# Binding the edge of a GrpE strand

A tyrosine sits on a strand of GrpE, a bacterial co-chaperone, with an arginine and a valine for near neighbours. Our starting design, a 93-residue minibinder, meets that patch, pairs its own strand with another GrpE strand, and lays its first and third helices against an adjoining loop.

Target: MQPQTKQEIKVPKMYLTILNHLYEIERKVGDLDEFKKITRNIEKIKNAFLLEDGNEISYEDPMGQKFDETRLDLEAHIVGTNTENLEVIDVVKPIIRVKNQLLGRSYVVQRGIVSVESK

Starting binder: NSFWVEIVLRILLFVKNKLRDVREDQMEGSDDEEDSKKLKEAREILEVAKELVEELARSGKISPEERERFERFIEALEEEVEEMFLIRIRFVD

This is the structural model for those sequences.
């Protein structure tokens, strides 16, 4: 028997604000050795976000990933005139995704905003 | 043929953008019946796009590589449409 009701996932707006700020902090300190402990703390914090239904919500950094139009989790600005073999070279906003670990399902809440360039 | 490749891409990008807009509106509290109407429209457009890709491949207007690329894109969009029929995402305070 098919489910008859649509499932609703409730996302606090403040979670998006916090996750976007954590991403920015991670970007600014992530390459600096003296801040390795802060990076670990950021990772633990971002992995602790749970929605009321038990789904996880977190950000993902698409830097360096391959891009084509089938990436429904990204909005891309193409740098240059070549549109083949595009890769992410700059990230304005991360991907924010809700994940259900038991069912192996995920849902995009915020598309990553990126610049891509042919490599 | 670059003409037909561009036409198919424009159709599929239109659907991709439509689904983004529906999800964003849904998260801001749009009416479920209105969202469902837009999702049904997206599904119909994807059915037409699938038929077009099949005909273009049959007539040699697109290469096997282009056909596979379009089929993957259509499949991804169809999966998202069906997920959006089952799952609604809402912002809360």
């Amino acid at each position: 028997m098919q489910p008859q009701t649509k499932q609703e996932i409730k996302v606090p707006k403040m979670y998006l604000t916090i996750l976007n700020h954590l991403y920015e902090i991670e970007r600014k300190v992530g390459d600096l050795d003296e801040f390795k402990k802060i990076t670990r703390n950021i990772e633990k914090i971002k992995n602790a976000f749970l929605l009321e239904d038990g789904n996880e919500i977190s950000y993902e950094d698409p830097m360096g990933q391959k891009f084509d139009e089938t990436r429904l989790d990204l909005e891309a600005h193409i740098v240059g005139t070549n549109t083949e073999n595009l890769e992410v070279i700059d990230v304005v906003k991360p991907i924010i995704r809700v994940k259900n670990q038991l069912l192996g399902r995920s849902y995009v809440v915020q598309r990553g905003i990126v610049s891509v360039e042919s490599k | 043929n670059s003409f037909w490749v561009e036409i198919v891409l424009r159709i599929l990008l239109f659907v991709k953008n439509k689904l983004r807009d529906v999800r964003e509106d849904q998260m801001e509290g749009s009416d479920d019946e209105e969202d469902s109407k837009k999702l049904k429209e997206a599904r119909e457009i994807l059915e037409v796009a699938k038929e077009l890709v099949e005909e273009l491949a049959r007539s040699g207007k697109i290469s096997p590589e282009e056909r596979e690329r379009f089929e993957r894109f259509i499949e991804a969009l169809e999966e998202e449409v069906e997920e959006m029929f089952l799952i609604r995402i809402r912002f809360v305070d």

The structures here are computed models, and every effect on binding is a prediction drawn from them, with nothing measured. Each variant is built on the best design so far and compared with it.

## The helices and the strand pair

Does F73S/E83L/I87F/R90L leave predicted binding better or worse? On the binder's third helix, F73 rests on GrpE's E69 and T70, and E83 on its Y107. On the binder's strand, I87 touches the target's Q7, I9 and Y107, while R90 forms a salt bridge with its E8. Far worse, by prediction. No reliable bound arrangement emerges, and the blame cannot be pinned on one mutation.

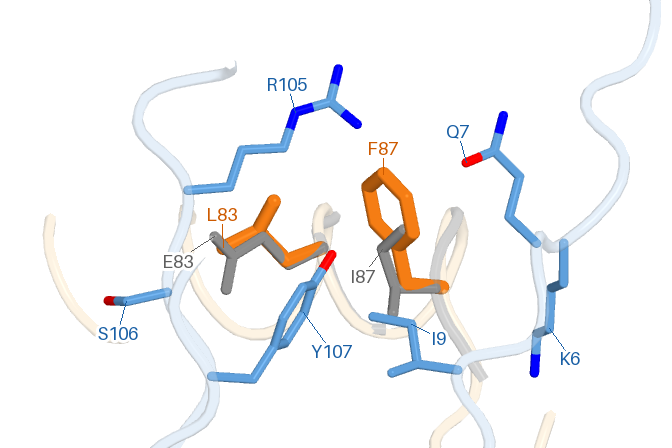
I87F and E83L near GrpE's Q7, I9 and Y107, with old side chains gray, new ones orange and target residues blue. Here and below, any dashes link polar atoms that lie close in one sampled model; the text counts only contacts that most of the models share.

Is E24D/M27H worth pursuing? In the first helix, E24 sits near the target's like-charged E75, and M27 leans on its V109. Yes, it is predicted to bind better, and both mutations carry forward. D24 forms a salt bridge with GrpE's R111, and H27 touches its Y107 as well as V109, though some polar contacts elsewhere disappear. Trading repulsion for attraction plausibly helps, as might the added ring, but their shares are unknown.

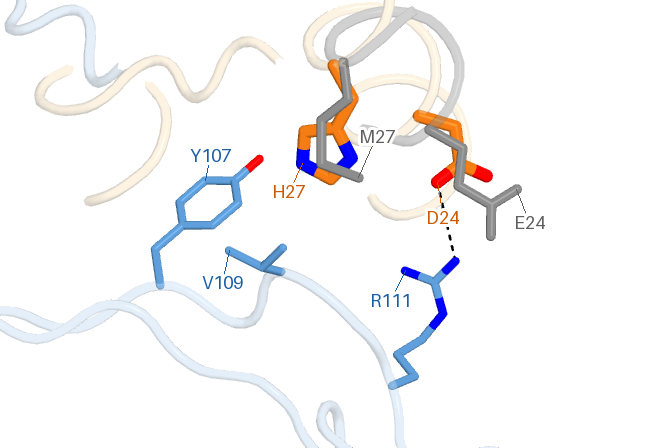
M27H and E24D with the target's Y107, V109 and R111.

Would R88N be predicted to bind less well? This strand arginine lies along GrpE's K6 and E8, pairs with the E8 charge, and makes backbone hydrogen bonds to its Q7 and I9. Yes, the prediction is weaker binding. Asparagine keeps the backbone bonds but no longer engages E8, suggesting that a long, positive side chain adds something to strand pairing.

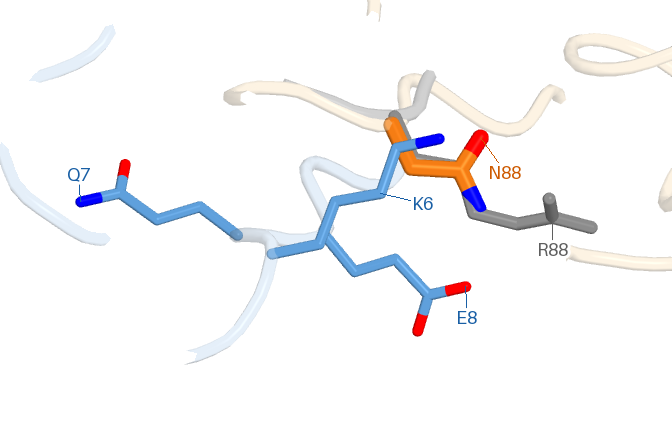
R88N with the target's K6, Q7 and E8.

## Around the tyrosine and the loop

Is Q26F predicted to make the binder stickier? Q26, in the first helix, now hydrogen-bonds to the target's Y107. No, it is likely far less sticky, and the model finds no dependable complex. Phenylalanine cannot make that bond, and its bulk may crowd the site.

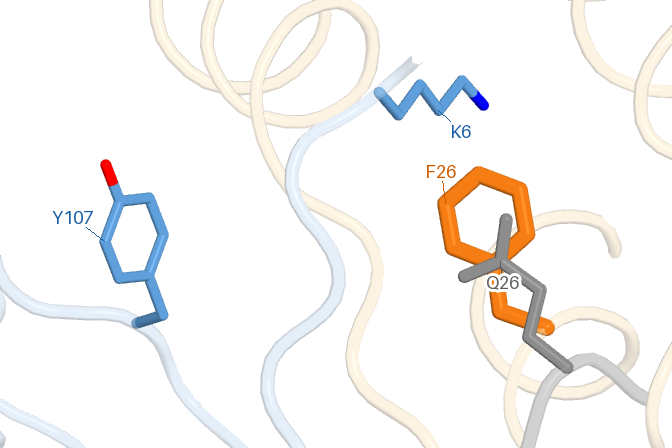
Q26F with the target's K6 and Y107.

True or false: E83H/R88N is predicted to bind less tightly? The binder's E83 now lies against GrpE's R105, while R88 pairs with its E8. True, in the model. H83 moves onto the target's Y107, and N88 again gives up E8. Since R88N was a setback alone, this says little about histidine.

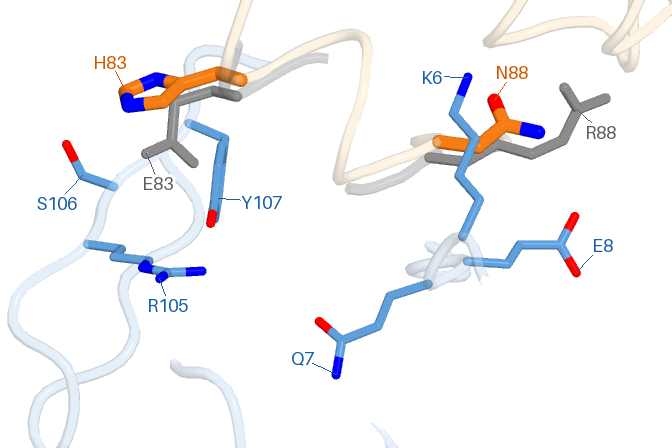
R88N and E83H with the target's K6, E8, R105 and Y107.

Does F73N improve modelled binding or weaken it? The third-helix phenylalanine covers E69 and T70 in the target's loop. It weakens predicted binding drastically, leaving no trustworthy docking. Small, polar asparagine probably cannot replace the ring's broad surface. Losing that ring could also explain the earlier failure involving F73S.

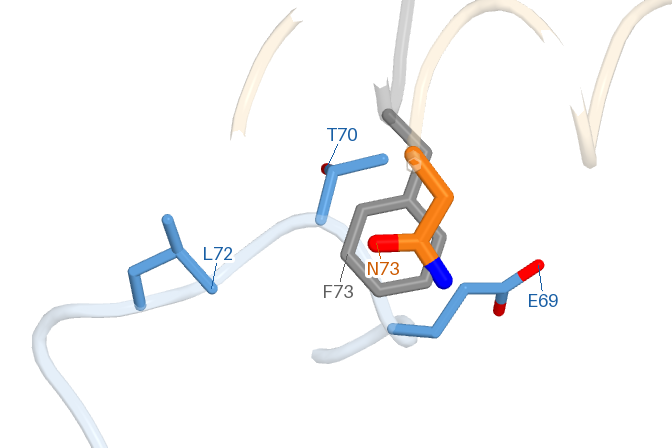
F73N with the target's E69, T70 and L72.

Does F91S deserve a closer look? Near the end of the binder's strand, F91 nestles among GrpE's V11, K13, L16 and V109. No, it is expected to bind far worse, and no convincing complex forms. Serine presumably leaves this largely greasy pocket empty.

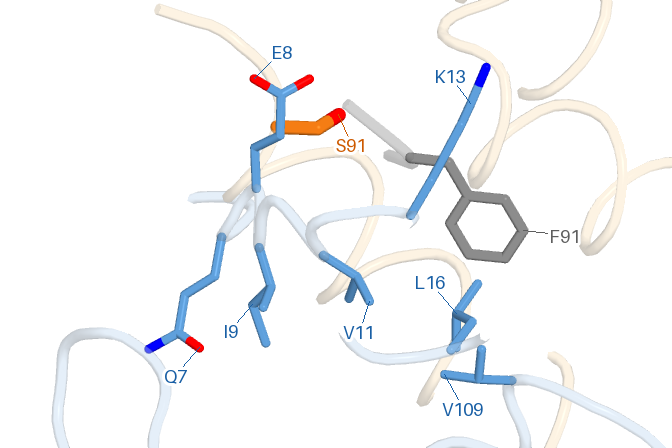
F91S laid onto the earlier design's pose, with the target's V11, K13, L16 and V109.

Would E83L be expected to bind less well? The glutamate, late in the third helix, rests against the target's R105. No, it is modelled to bind better and joins the best design so far. Leucine settles on GrpE's Y107, whose aromatic ring probably suits a nonpolar partner. The binder's Q26 loses its bond to Y107 here, so that loss alone seems insufficient to explain Q26F.

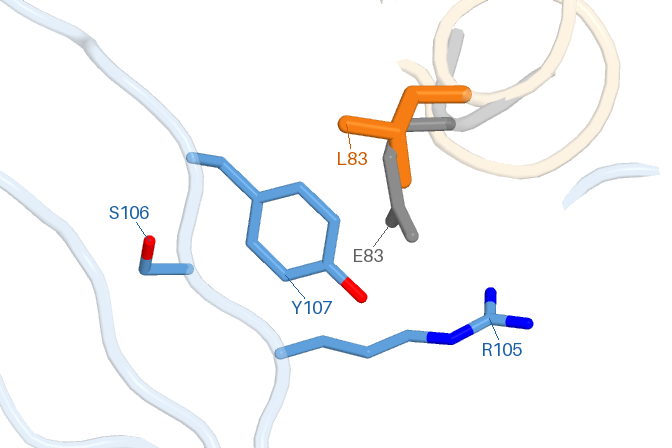
E83L with the target's R105, S106 and Y107.

Is L13R/R23Q/A76G/I87V predicted to be stickier? In the first helix, L13 has no steady partner and R23 grazes GrpE's V108. A76, in the third, brushes its T70 and L72, and I87 touches its Q7, I9 and Y107. Yes, stickier in the model, so all four carry forward. R13 forms a salt bridge with the target's E69, while the binder's R69 loses its own. V87 keeps I9 and Y107, and Q23 and G76 make only glancing contact. The new charge pair is an appealing explanation, but no variant isolates it.

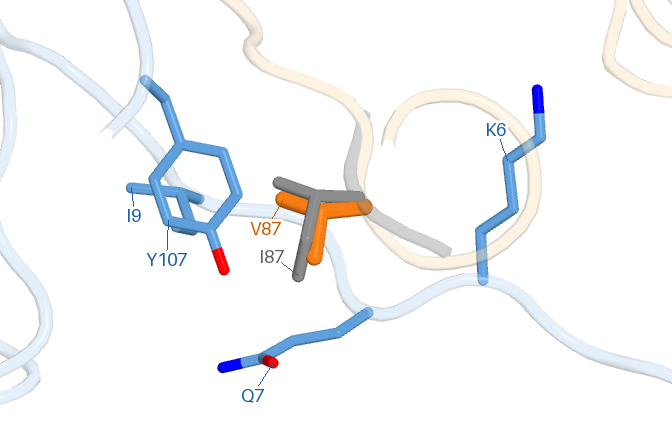
I87V with the target's K6, Q7, I9 and Y107.

## The binder's strand and its helical neighbours

True or false: R88L is expected to bind less tightly? R88 still lies along GrpE's K6 and E8, with a salt bridge to the latter. True, as computed. Leucine keeps only the backbone bonds. With both polar and greasy replacements falling short, arginine's reach and charge seem to matter.

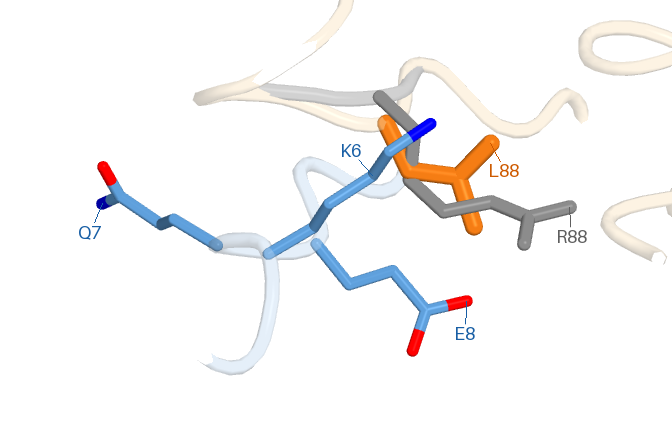
R88L with the target's K6, Q7 and E8.

Is computed binding better or worse with R20M/R69M/F85Y/R90A? R20, in the first helix, hydrogen-bonds to the backbone of GrpE's L74 and lies against its R111. In the third helix, R69 has no steady partner and F85 grazes the target's K6, while R90 rests on its E8. Far worse, the model predicts. M20 loses the L74 bond, but the other three keep much the same contacts. The binder's H27 also leaves the target's V109. Accumulated losses may be responsible, though they hardly explain so large a drop.

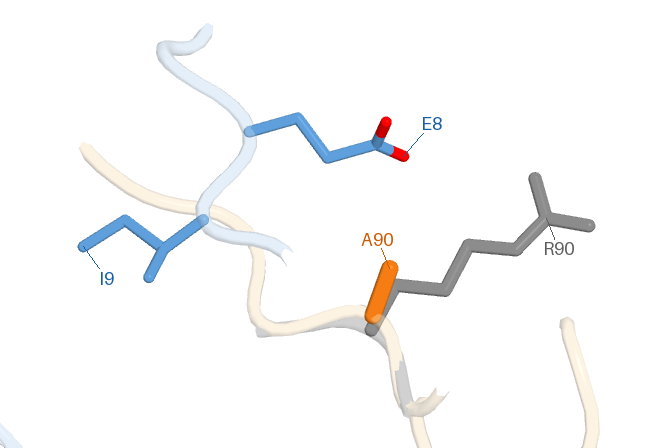
R90A with the target's E8 and I9.

Is R20D/F91V a promising direction? R20 holds the target's L74 backbone despite sitting near its like-charged R111, and F91 fills the pocket by its V11. No, predicted binding is far worse, and the binder shifts position. D20 pairs with GrpE's R111, but D24 loses that partner, and V91 no longer reaches the target's V11 or V109. An underfilled pocket would fit the F91S result, although either mutation could contribute.

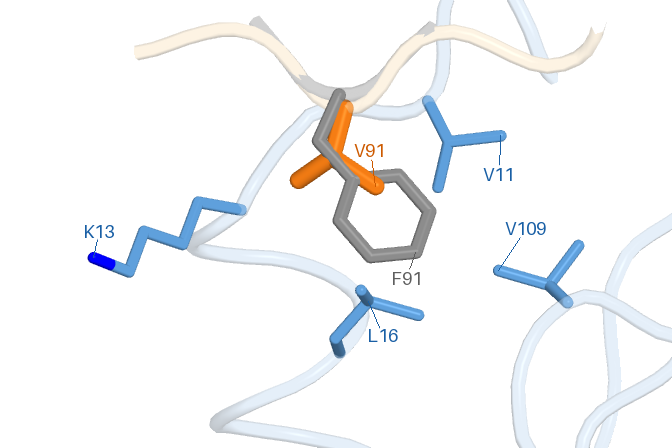
F91V with the target's V11, K13, L16 and V109.

Would L86N/R88N be predicted to bind less well? L86, at the end of the third helix, bonds backbone to backbone with GrpE's Q7, and R88 pairs with its E8. Yes, less well in the model. N86 keeps the backbone bond, while N88 loses E8, which is the likelier cause given R88N's earlier result.

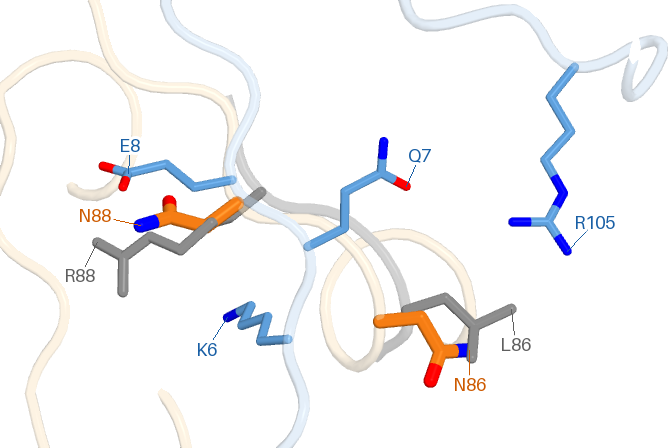
R88N and L86N with the target's K6, Q7, E8 and R105.

Is R69F/L86N expected to make the binder stickier? The binder's R69 has no lasting contact, and L86 offers its backbone to the target's Q7. No, predicted binding is about unchanged, so neither mutation is kept. F69 settles on GrpE's D68 and T70, and N86 preserves the backbone bond. Both changes may be mild, or they may cancel.

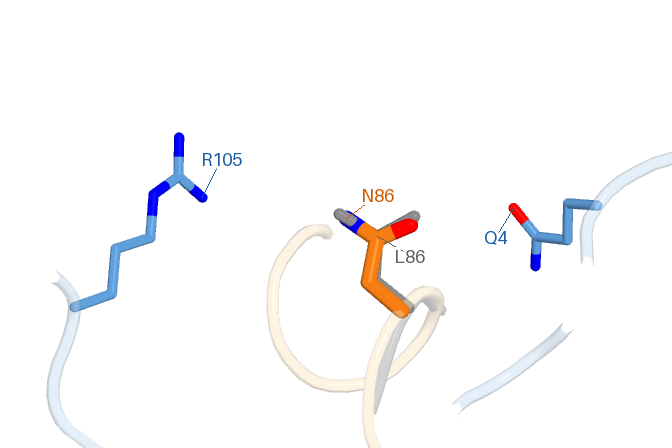
L86N with the target's Q4 and R105.

True or false: R13N/S36E/F85R/V87L is modelled to bind less tightly? R13 pairs with GrpE's E69, S36 in the second helix and F85 both graze its K6, and V87 touches its I9 and Y107. True, by prediction. N13 keeps only a hydrogen bond to E69. E36 pairs with K6 as the binder's D32 lets go, and R85 makes little contact. L87 leaves Y107 and reaches the target's Q7, N100 and L103. The new contacts may not repay those surrendered at E69 and Y107.

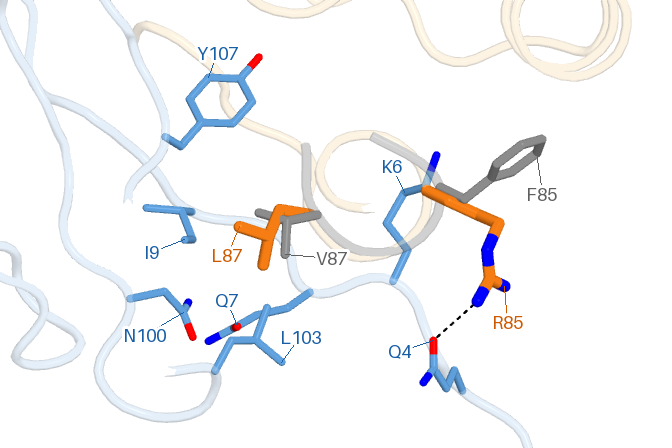
V87L and F85R with the target's K6, Q7, I9, N100, L103 and Y107.

Does R90W help predicted binding or hurt it? R90 rests on GrpE's E8 and makes backbone bonds to its I9 and V11. It hurts, according to the model. Tryptophan keeps the backbone bonds but leaves E8, and the neighbouring R88 sits less snugly against that glutamate. A rigid, uncharged ring seems a poor match for this acidic spot.

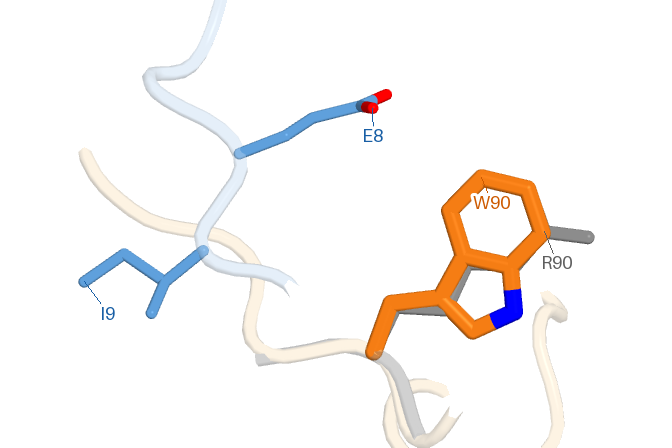
R90W with the target's E8 and I9.

Is R69F/R88N worth pursuing? The binder's R69 lacks a steady partner, whereas R88 pairs with GrpE's E8. Not for binding, which is predicted to stay about the same, so neither is kept. N88 loses E8 as before, and F69 again rests on the target's D68 and T70. The ring may offset the lost salt bridge, but R69F is never tested alone.

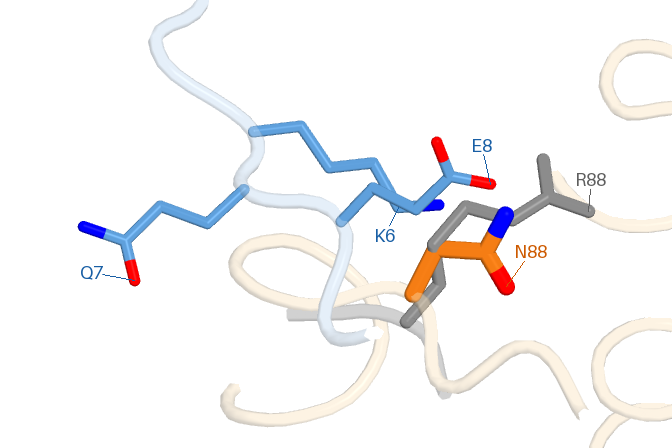
R88N with the target's K6, Q7 and E8.

Would L9F/L86Q/R90P/F91I be expected to bind less well? L9, in the first helix, grazes GrpE's E69. L86 and R90 make backbone bonds to the target's strand, and F91 occupies the pocket by its V11. Yes, far less well by prediction, with no credible complex. Proline lacks the backbone hydrogen used in strand pairing, and isoleucine may underfill the pocket, but the effects cannot be separated.

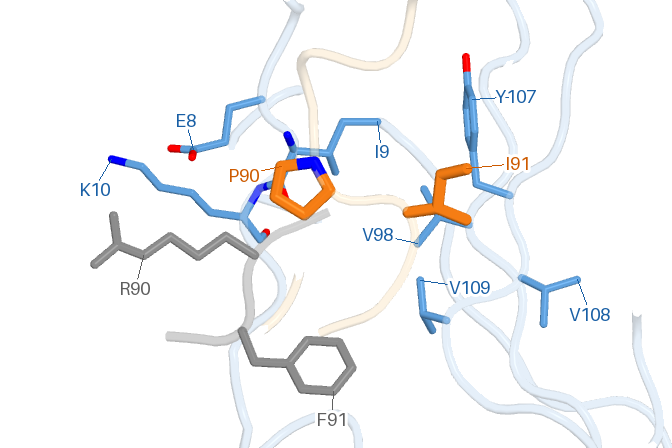
F91I and R90P laid onto the earlier design's pose, with the target's E8, I9, K10, Y107 and V109.

## What GrpE wants from a binder

The best design overall carries L13R/R23Q/E24D/M27H/A76G/E83L/I87V. It is predicted to bind far better than the start, and its interface is modelled with confidence.

Final binder: NSFWVEIVLRILRFVKNKLRDVQDDQHEGSDDEEDSKKLKEAREILEVAKELVEELARSGKISPEERERFERFIEGLEEEVELMFLVRIRFVD

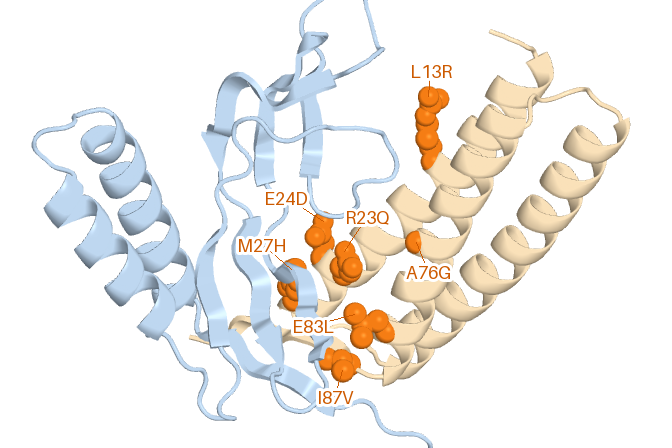
The final complex, with the target pale blue, the binder pale orange and side chains that differ from the start as orange spheres.

The predictions favor a binder whose backbone, from position 86 to 92, pairs with GrpE's strand from Q7 to K13. Along it, they favor arginines at 88 and 90 beside the target's E8, and phenylalanine at 91 in the pocket formed by its V11, K13, L16 and V109. On the third helix, they favor phenylalanine at 73 over the target's E69 and T70, and leucine at 83 against its Y107.

Other preferences rest on mutations made in groups: arginine at 13 for GrpE's E69, arginine at 20 for its L74 backbone, aspartate at 24 for its R111, histidine at 27 by its V109, and valine at 87 against its I9 and Y107.

The models argue against small polar replacements for the phenylalanines at 73 and 91, against phenylalanine at 26 or tryptophan at 90, and generally against giving up the charge at 88. Proline within the paired strand is also best avoided on chemical grounds.